Scientist: The target is an archaeal Trm112 family protein: MKRRLMEILACPIDKHYPLDLLVFEEKEEIVEGLLVCSECDRWYPISDEIPQLLPDDLRESMEDLRWLAKWKERVPERVLTSGKPFSLK

The starting nanobody is: QVQLQESGGGLVQPGGSLRLSCAASGFSIEFLLMYWVRQAPEKGLEWVSTINFDGSKTYYKDSVKGRFTVSRDNAKNTLYLQMNSLKPEDAAQYYCAAYAFYNGISDFYRGQGTQVTVSS

Predicted complex (target, then binder):
Amino acid sequence: MKRRLMEILACPIDKHYPLDLLVFEEKEEIVEGLLVCSECDRWYPISDEIPQLLPDDLRESMEDLRWLAKWKERVPERVLTSGKPFSLK
Amino acid sequence: QVQLQESGGGLVQPGGSLRLSCAASGFSIEFLLMYWVRQAPEKGLEWVSTINFDGSKTYYKDSVKGRFTVSRDNAKNTLYLQMNSLKPEDAAQYYCAAYAFYNGISDFYRGQGTQVTVSS
């Protein structure tokens, strides 16, 4: 994901802009990271350079929980325990 | 008007192939994240694939990886899904979708879908 995309990315649920960006791994582009809506605490992964900005009805709990567990050392505690639509809590 | 129109669905035997198309009108898909999603009867929507804005990166649900290929032609404003080695569990209404930021509005746009049926 190129950093300039942060200029157009908004929460697909509450339309809040801008999203908060956390970078976990970056080369020429962001490879792995996290997008967070500060208004509703929804989170969206960046995996293999692709931001997965899916609305709630397209999120799959097993995949989301697996992703959070993979990155638990880097994901903020609030997202891990209280993030939406799914958290490790 | 902003519209996504899916086509290319139909009836196919197990092991067969279909190529779905999604034509966008009223907006450009260039610089948009594009998605394929599906819904089987009596089930919720299921994410299938994502492609980034220039087509350089693709991501797939594990159950379709290696069988499905998403692509885009930004010059034709069209998204594609090549489906090979089709299985009965792939039978669903297939939708293309876009995440778009337009006129101060961000939204997840989806078409009406195209039906894929897999039967012997």

Every structure and effect on binding here is computed, not measured.

Numbering sequentially along each chain, what does Tyr59Leu in the binder's CDR2 do?

Colleague: Tyr59 has no reliable contacts, since the starting binder cannot be confidently placed. The mutation is computed to be strongly favorable and becomes the baseline. Leu59 rests against target Ser47, Ile50 and Gln52, which may accommodate leucine better than a bulky ring.

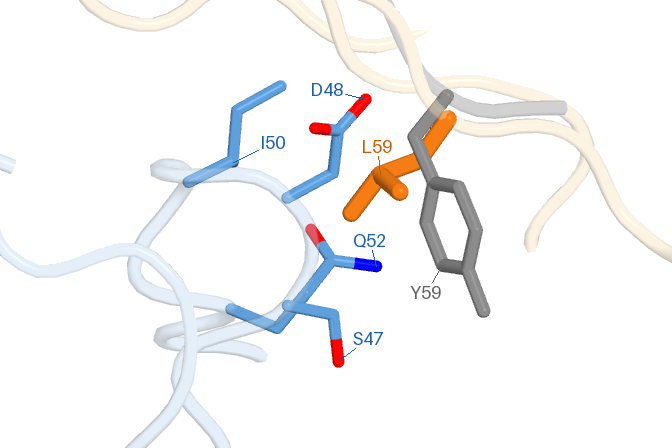
Tyr59Leu beside target Ser47, Ile50 and Gln52, with the old side chain gray, the new orange and target residues blue. Dashes in these pictures mark polar contacts in a single prediction; some don't hold up in repeat predictions, and the text doesn't count them.

Scientist: What about Lys57Arg, Thr58Ser, Leu59Tyr and Tyr99Met?

Colleague: Lys57 pairs with target Asp48 and Glu49, Thr58 grazes that loop, and Tyr99 hydrogen-bonds to target Ala10's backbone. This design is computed to be strongly unfavorable. No dependable pose remains, possibly because Tyr59 returns.

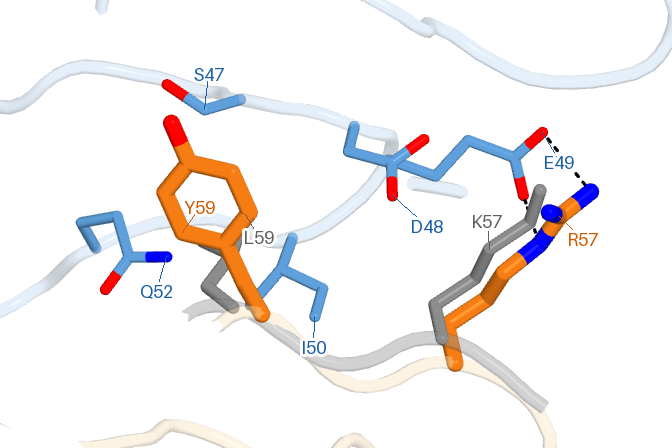
Leu59Tyr and Lys57Arg near target Ser47 through Ile50.

Scientist: And Tyr99Ile with Phe108Leu, in CDR3?

Colleague: Tyr99 also contacts target Pro12 and Leu53, while Phe108 covers target Leu54, Pro55 and Leu58. The pair is computed to be unfavorable. Ile99 only brushes the target and Leu108 loses steady contact, suggesting insufficient reach.

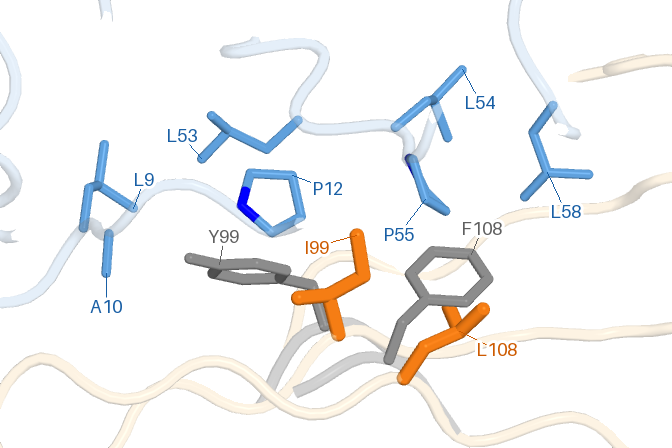
Tyr99Ile and Phe108Leu near target Pro12, Leu53, Pro55 and Leu58.

Scientist: How do Thr58Ser, Ala100Asn, Ile105Thr and Ser106Ala fare?

Colleague: Of the old residues, only Ser106 makes firm contact, hydrogen-bonding through its backbone to target Lys15. Computed to be favorable, this design becomes the baseline. The backbones of Thr105 and Ala106 both engage Lys15, and binder Asp62 pairs with target Arg66. The added polar contacts may help, but no mutation is isolated.

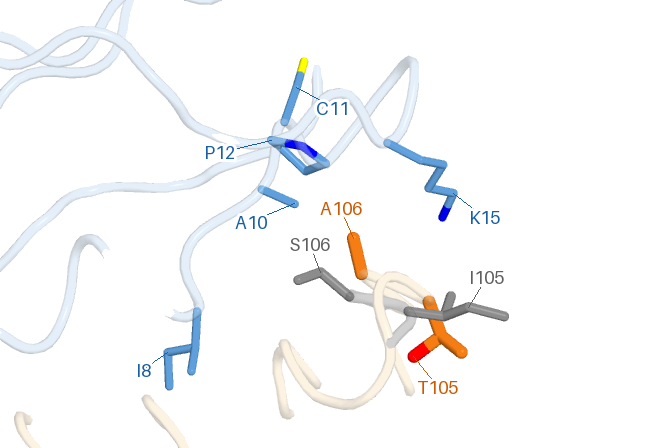
Ser106Ala and Ile105Thr near target Ala10 and Lys15.

Scientist: What of Phe53Ser with Leu59Ile?

Colleague: Phe53 touches target Leu5, and Leu59 spans target Ser47, Ile50 and Gln52. The change is computed to be unfavorable. Ser53 makes no lasting contact and Ile59 misses Ser47, so reduced packing is a likely cause.

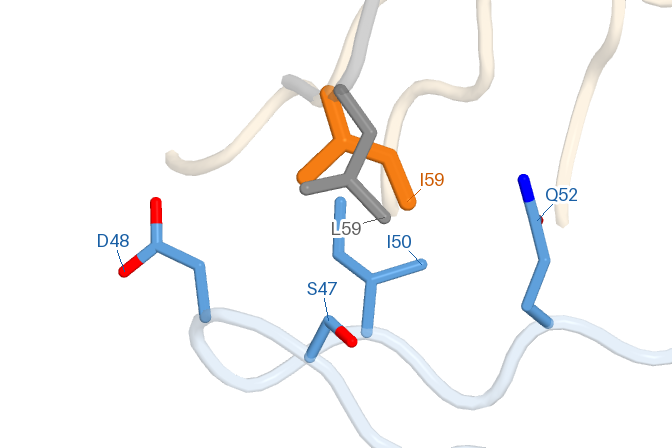
Leu59Ile beside target Ser47, Ile50 and Gln52.

Scientist: And Tyr99Met with Gly104Ala?

Colleague: Tyr99 engages target Ala10, Pro12 and Leu53, while Gly104 skims target Lys15. These are computed to be favorable together and join the baseline. Met99 keeps only Pro12, but binder Tyr35 gains a hydrogen bond to target Leu53's backbone. Perhaps flexible methionine lets its neighbors settle.

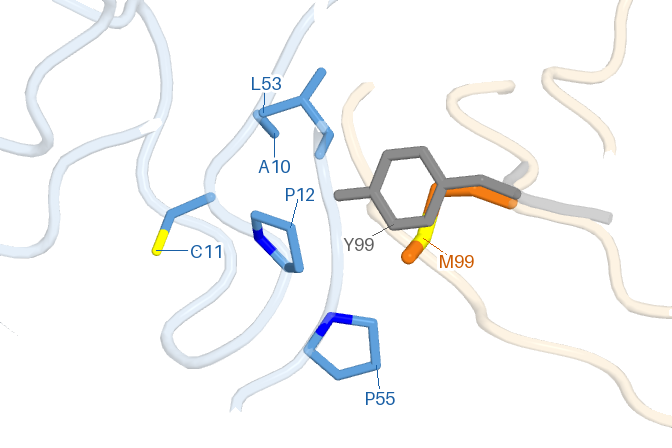
Tyr99Met near target Ala10, Pro12 and Leu53.

Scientist: What follows from Thr50Gly, Asn52Tyr, Phe101Trp and Phe108Ile?

Colleague: Thr50 hydrogen-bonds to target Gln52, Asn52 touches target Ile50, and both phenylalanines cover hydrophobic patches. The combination is computed to be strongly unfavorable. The binder has no reliable placement, leaving the responsible mutation unclear.

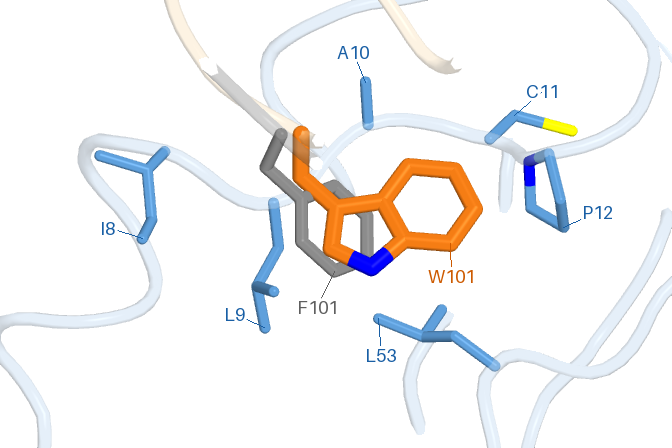
Phe101Trp near target Ile8, Leu9 and Leu53.

Scientist: How about Leu59Val with Phe101Tyr?

Colleague: Leu59 holds its usual patch, and Phe101 meets target Ile8, Leu9 and Leu53. This is computed to be strongly unfavorable. Val59 reaches only target Ile50, Tyr101 loses Ile8, and binder Tyr35 loses its hydrogen bond. Valine may be too short, or the hydroxyl poorly suited to nonpolar surroundings.

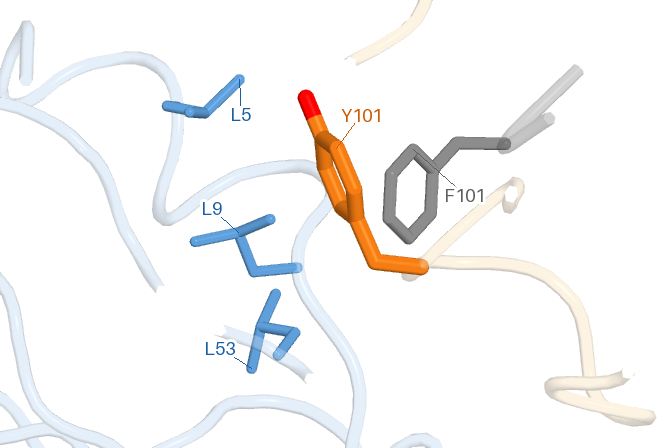
Phe101Tyr near target Leu5, Leu9 and Leu53, with the old binder overlaid on the new pose.

Scientist: What does Lys57Arg do alone?

Colleague: Lys57 forms a salt bridge with target Asp48. The swap is computed to be about neutral, so the baseline stays. Arg57 bridges to target Glu49 as well, but exposed charge pairs often add little.

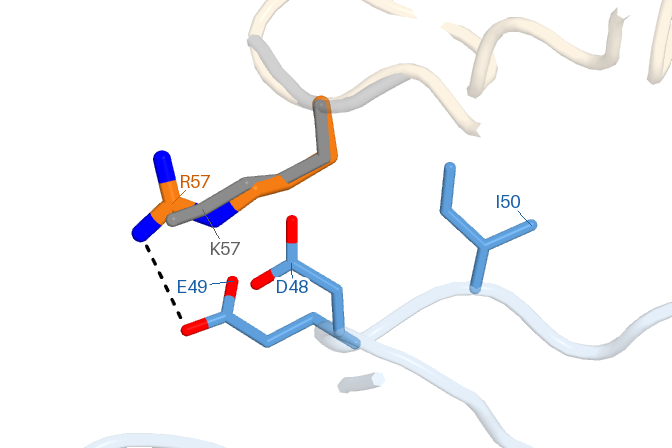
Lys57Arg beside target Asp48, Glu49 and Ile50.

Scientist: And Thr50Ile, Lys57Tyr, Ser58Met and Asp107Tyr?

Colleague: Thr50 and Lys57 make polar contacts with target Gln52 and Asp48; the other two touch only lightly. Together the mutations are computed to be strongly unfavorable. No trustworthy pose emerges, plausibly because bulk replaces those polar partners.

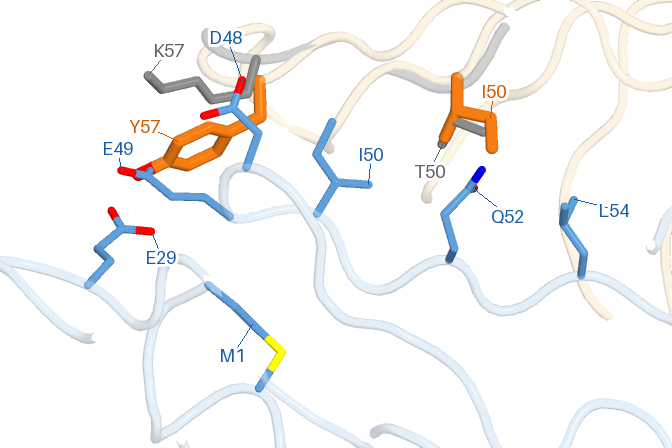
Lys57Tyr and Thr50Ile overlaid on the earlier pose, near target Asp48, Glu49 and Gln52.

Scientist: What about Leu59Tyr with Ala106Ser?

Colleague: Leu59 lies against target Ile50 and its neighbors, and Ala106 against target Ala10. The result is computed to be strongly unfavorable. Placement becomes uncertain, as in earlier designs carrying Tyr59.

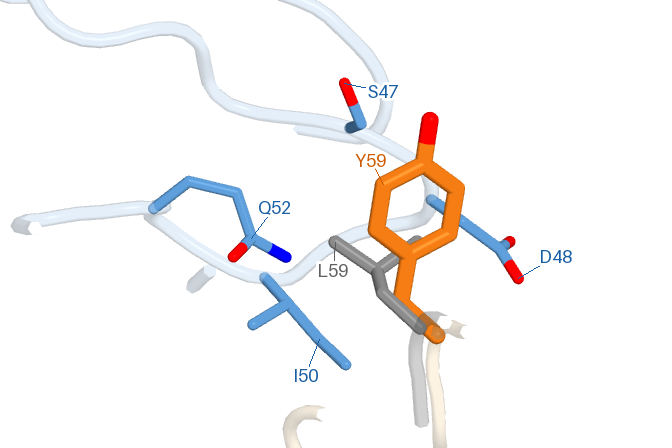
Leu59Tyr beside target Ser47, Ile50 and Gln52.

Scientist: And Asn103Leu?

Colleague: Asn103 has no stable target partner. Leucine is computed to be unfavorable here. It merely grazes target Ile8, Ala10 and Lys15, while binder Ala106 loses its Ala10 packing, suggesting a shifted loop.

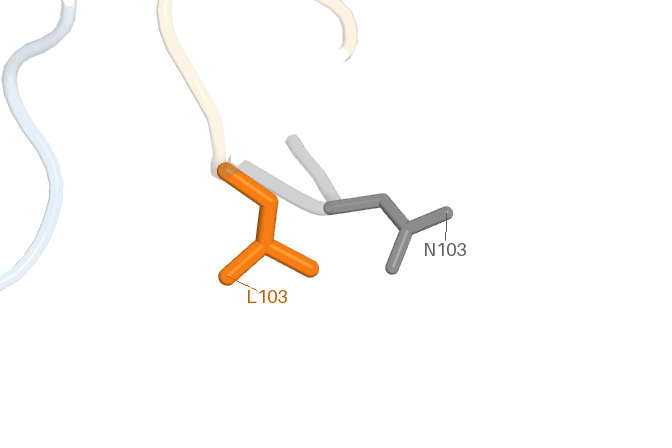
Asn103Leu, with no target residue close enough to draw.

Scientist: How do Leu32Ser, Lys57Arg, Leu59Tyr and Ala104Gly fare?

Colleague: Leu32, in CDR1, lacks steady contact; Lys57 and Leu59 hold the target's Ile50 loop, and Ala104 brushes target Lys15. The set is computed to be unfavorable. Arg57 pairs with target Glu49, but Tyr59 retains only target Ser47, which may explain the decline.

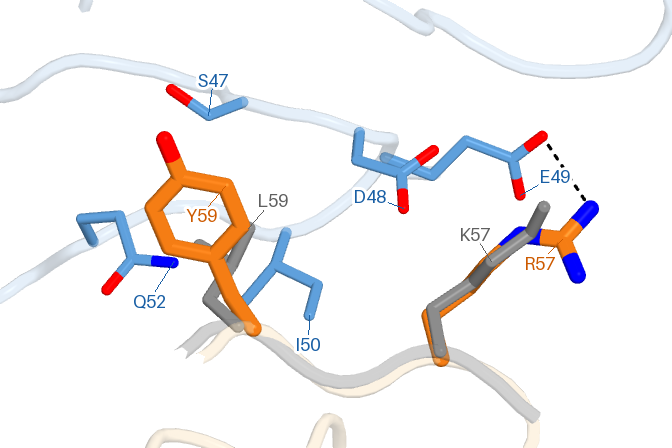
Leu59Tyr and Lys57Arg near target Ser47, Glu49 and Ile50.

Scientist: What about Lys57Arg with Asn103Arg?

Colleague: Lys57 pairs with target Asp48, and Asn103 remains unengaged. This design is computed to be unfavorable, although Arg103 gains a backbone hydrogen bond to target Ile8 and touches target Tyr17. Since Lys57Arg alone is neutral, Arg103 is the likelier cause, perhaps because binder Ala106 again leaves target Ala10.

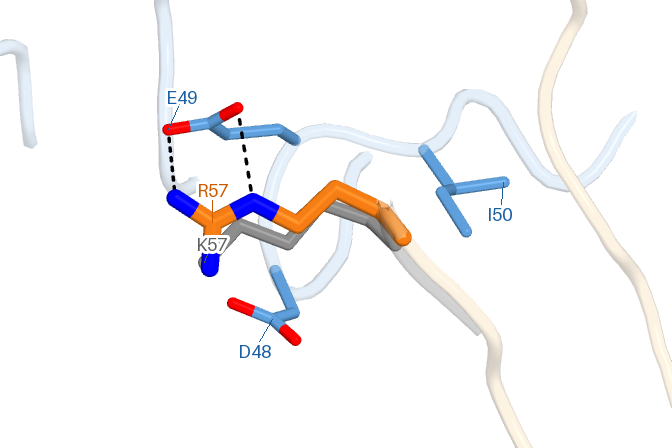
Lys57Arg near target Asp48, Glu49 and Ile50.

Scientist: And Leu32Ser with Lys57Arg?

Colleague: Leu32 has no steady partner, while Lys57 engages the target's acidic loop. The pair is computed to be favorable and becomes the baseline. Arg57 bridges to target Glu49, binder Leu33 gains target Leu53, and binder Met99 gains target Pro55. Given Lys57Arg's neutrality alone, Ser32 appears to help indirectly, as it makes no steady contact itself.

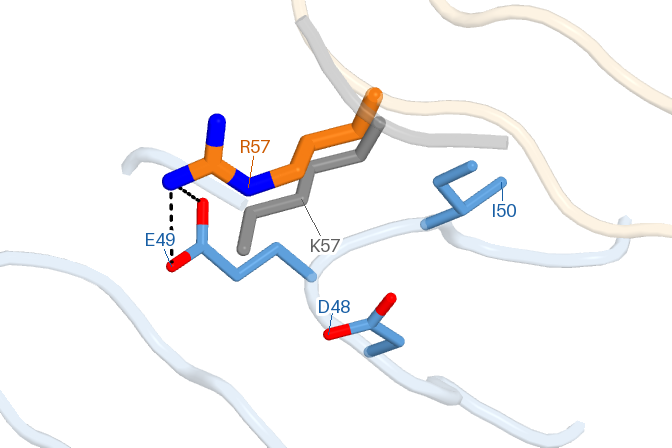
Lys57Arg alongside target Asp48, Glu49 and Ile50.

Scientist: What does Ser58Gly do?

Colleague: Ser58 skims target Asp48 and Ile50. Its replacement is computed to be about neutral and is not kept. Glycine skims the same residues, so this side chain seems dispensable.

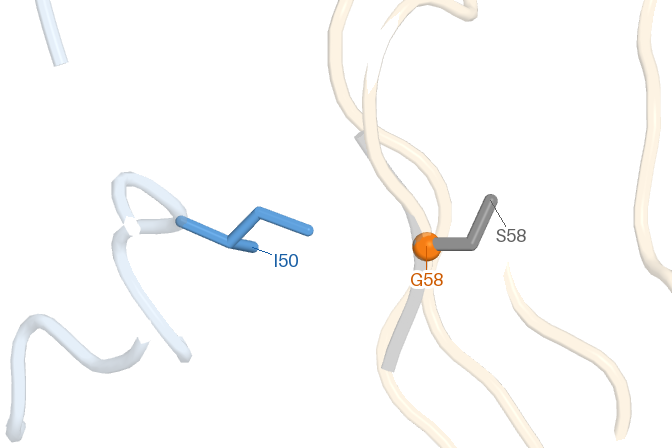
Ser58Gly beside target Ile50.

Scientist: How about Leu59Tyr, Ala104Gly, Thr105Ile and Ala106Ser?

Colleague: Leu59 holds its patch, Ala104 now meets target Tyr17, Thr105 touches lightly, and Ala106 engages target Ala10 and Lys15. These reversions are computed to be strongly unfavorable. Ser106 adds a hydrogen bond to target Cys11's backbone, but Tyr59 loses target Ile50 and binder Met99 loses target Pro55. Lost packing probably outweighs the bond.

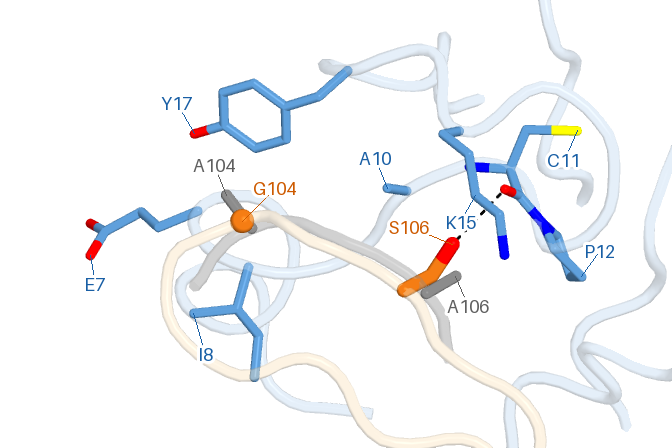
Ala106Ser and Ala104Gly near target Ala10, Cys11, Lys15 and Tyr17.

Scientist: And Ala104Tyr with Asp107Phe?

Colleague: Ala104 contacts target Tyr17, and Asp107 grazes target Lys15. The effect is computed to be about neutral, leaving the baseline unchanged. Tyr104 keeps the same partner and Phe107 finds none, so the rings apparently add little.

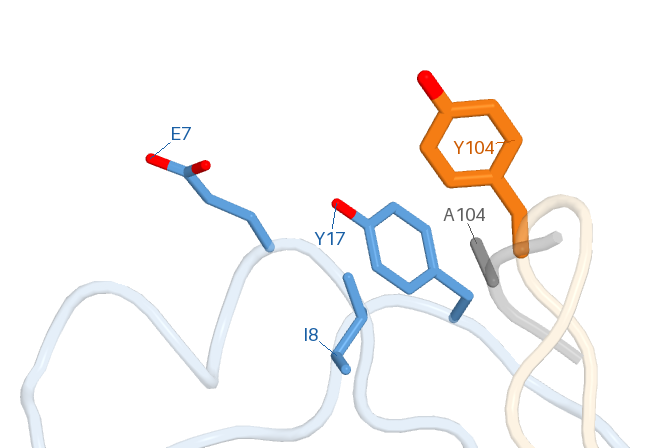
Ala104Tyr near target Glu7, Ile8 and Tyr17.

Scientist: Which design is best overall?

Colleague: The one carrying Leu32Ser, Lys57Arg, Thr58Ser, Tyr59Leu, Tyr99Met, Ala100Asn, Gly104Ala, Ile105Thr and Ser106Ala has a confident modelled interface and is computed to be far more favorable than the start: QVQLQESGGGLVQPGGSLRLSCAASGFSIEFSLMYWVRQAPEKGLEWVSTINFDGSRSLYKDSVKGRFTVSRDNAKNTLYLQMNSLKPEDAAQYYCAAMNFYNATADFYRGQGTQVTVSS

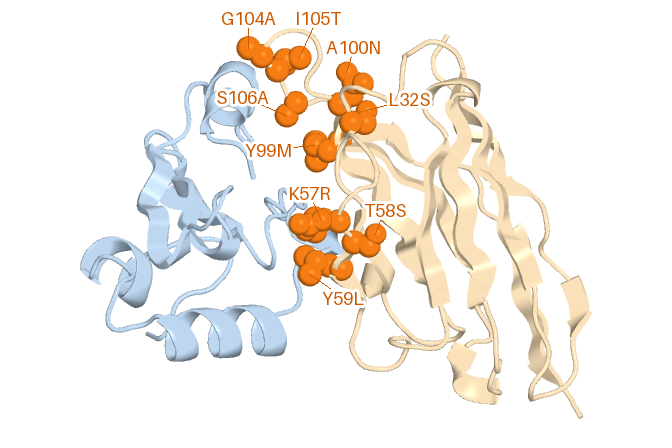
The final complex, with the target pale blue, the binder pale orange and mutated side chains as orange spheres.

Scientist: What does this target want from a binder?

Colleague: The predictions favor well-fitted hydrophobic side chains, most clearly binder Leu59 against target Ser47, Ile50 and Gln52. They also favor keeping binder Phe53 and Phe101 on the target's Leu5 to Ala10 stretch, Met99 against target Pro12 and Pro55, and Phe108 on target Pro55 and Leu58, though that evidence comes from combined mutations.

Polar contacts complete the modelled interface: binder Tyr35 to target Leu53's backbone, Thr50 to target Gln52, Ala106's backbone to target Lys15, and a positive residue at 57 facing target Asp48 or Glu49. Alongside Arg57, serine is preferred to leucine at binder position 32.

The predictions argue against tyrosine at 59, leucine or arginine at 103, and replacing several interface residues at once. An added contact is of little use if it displaces better packing nearby.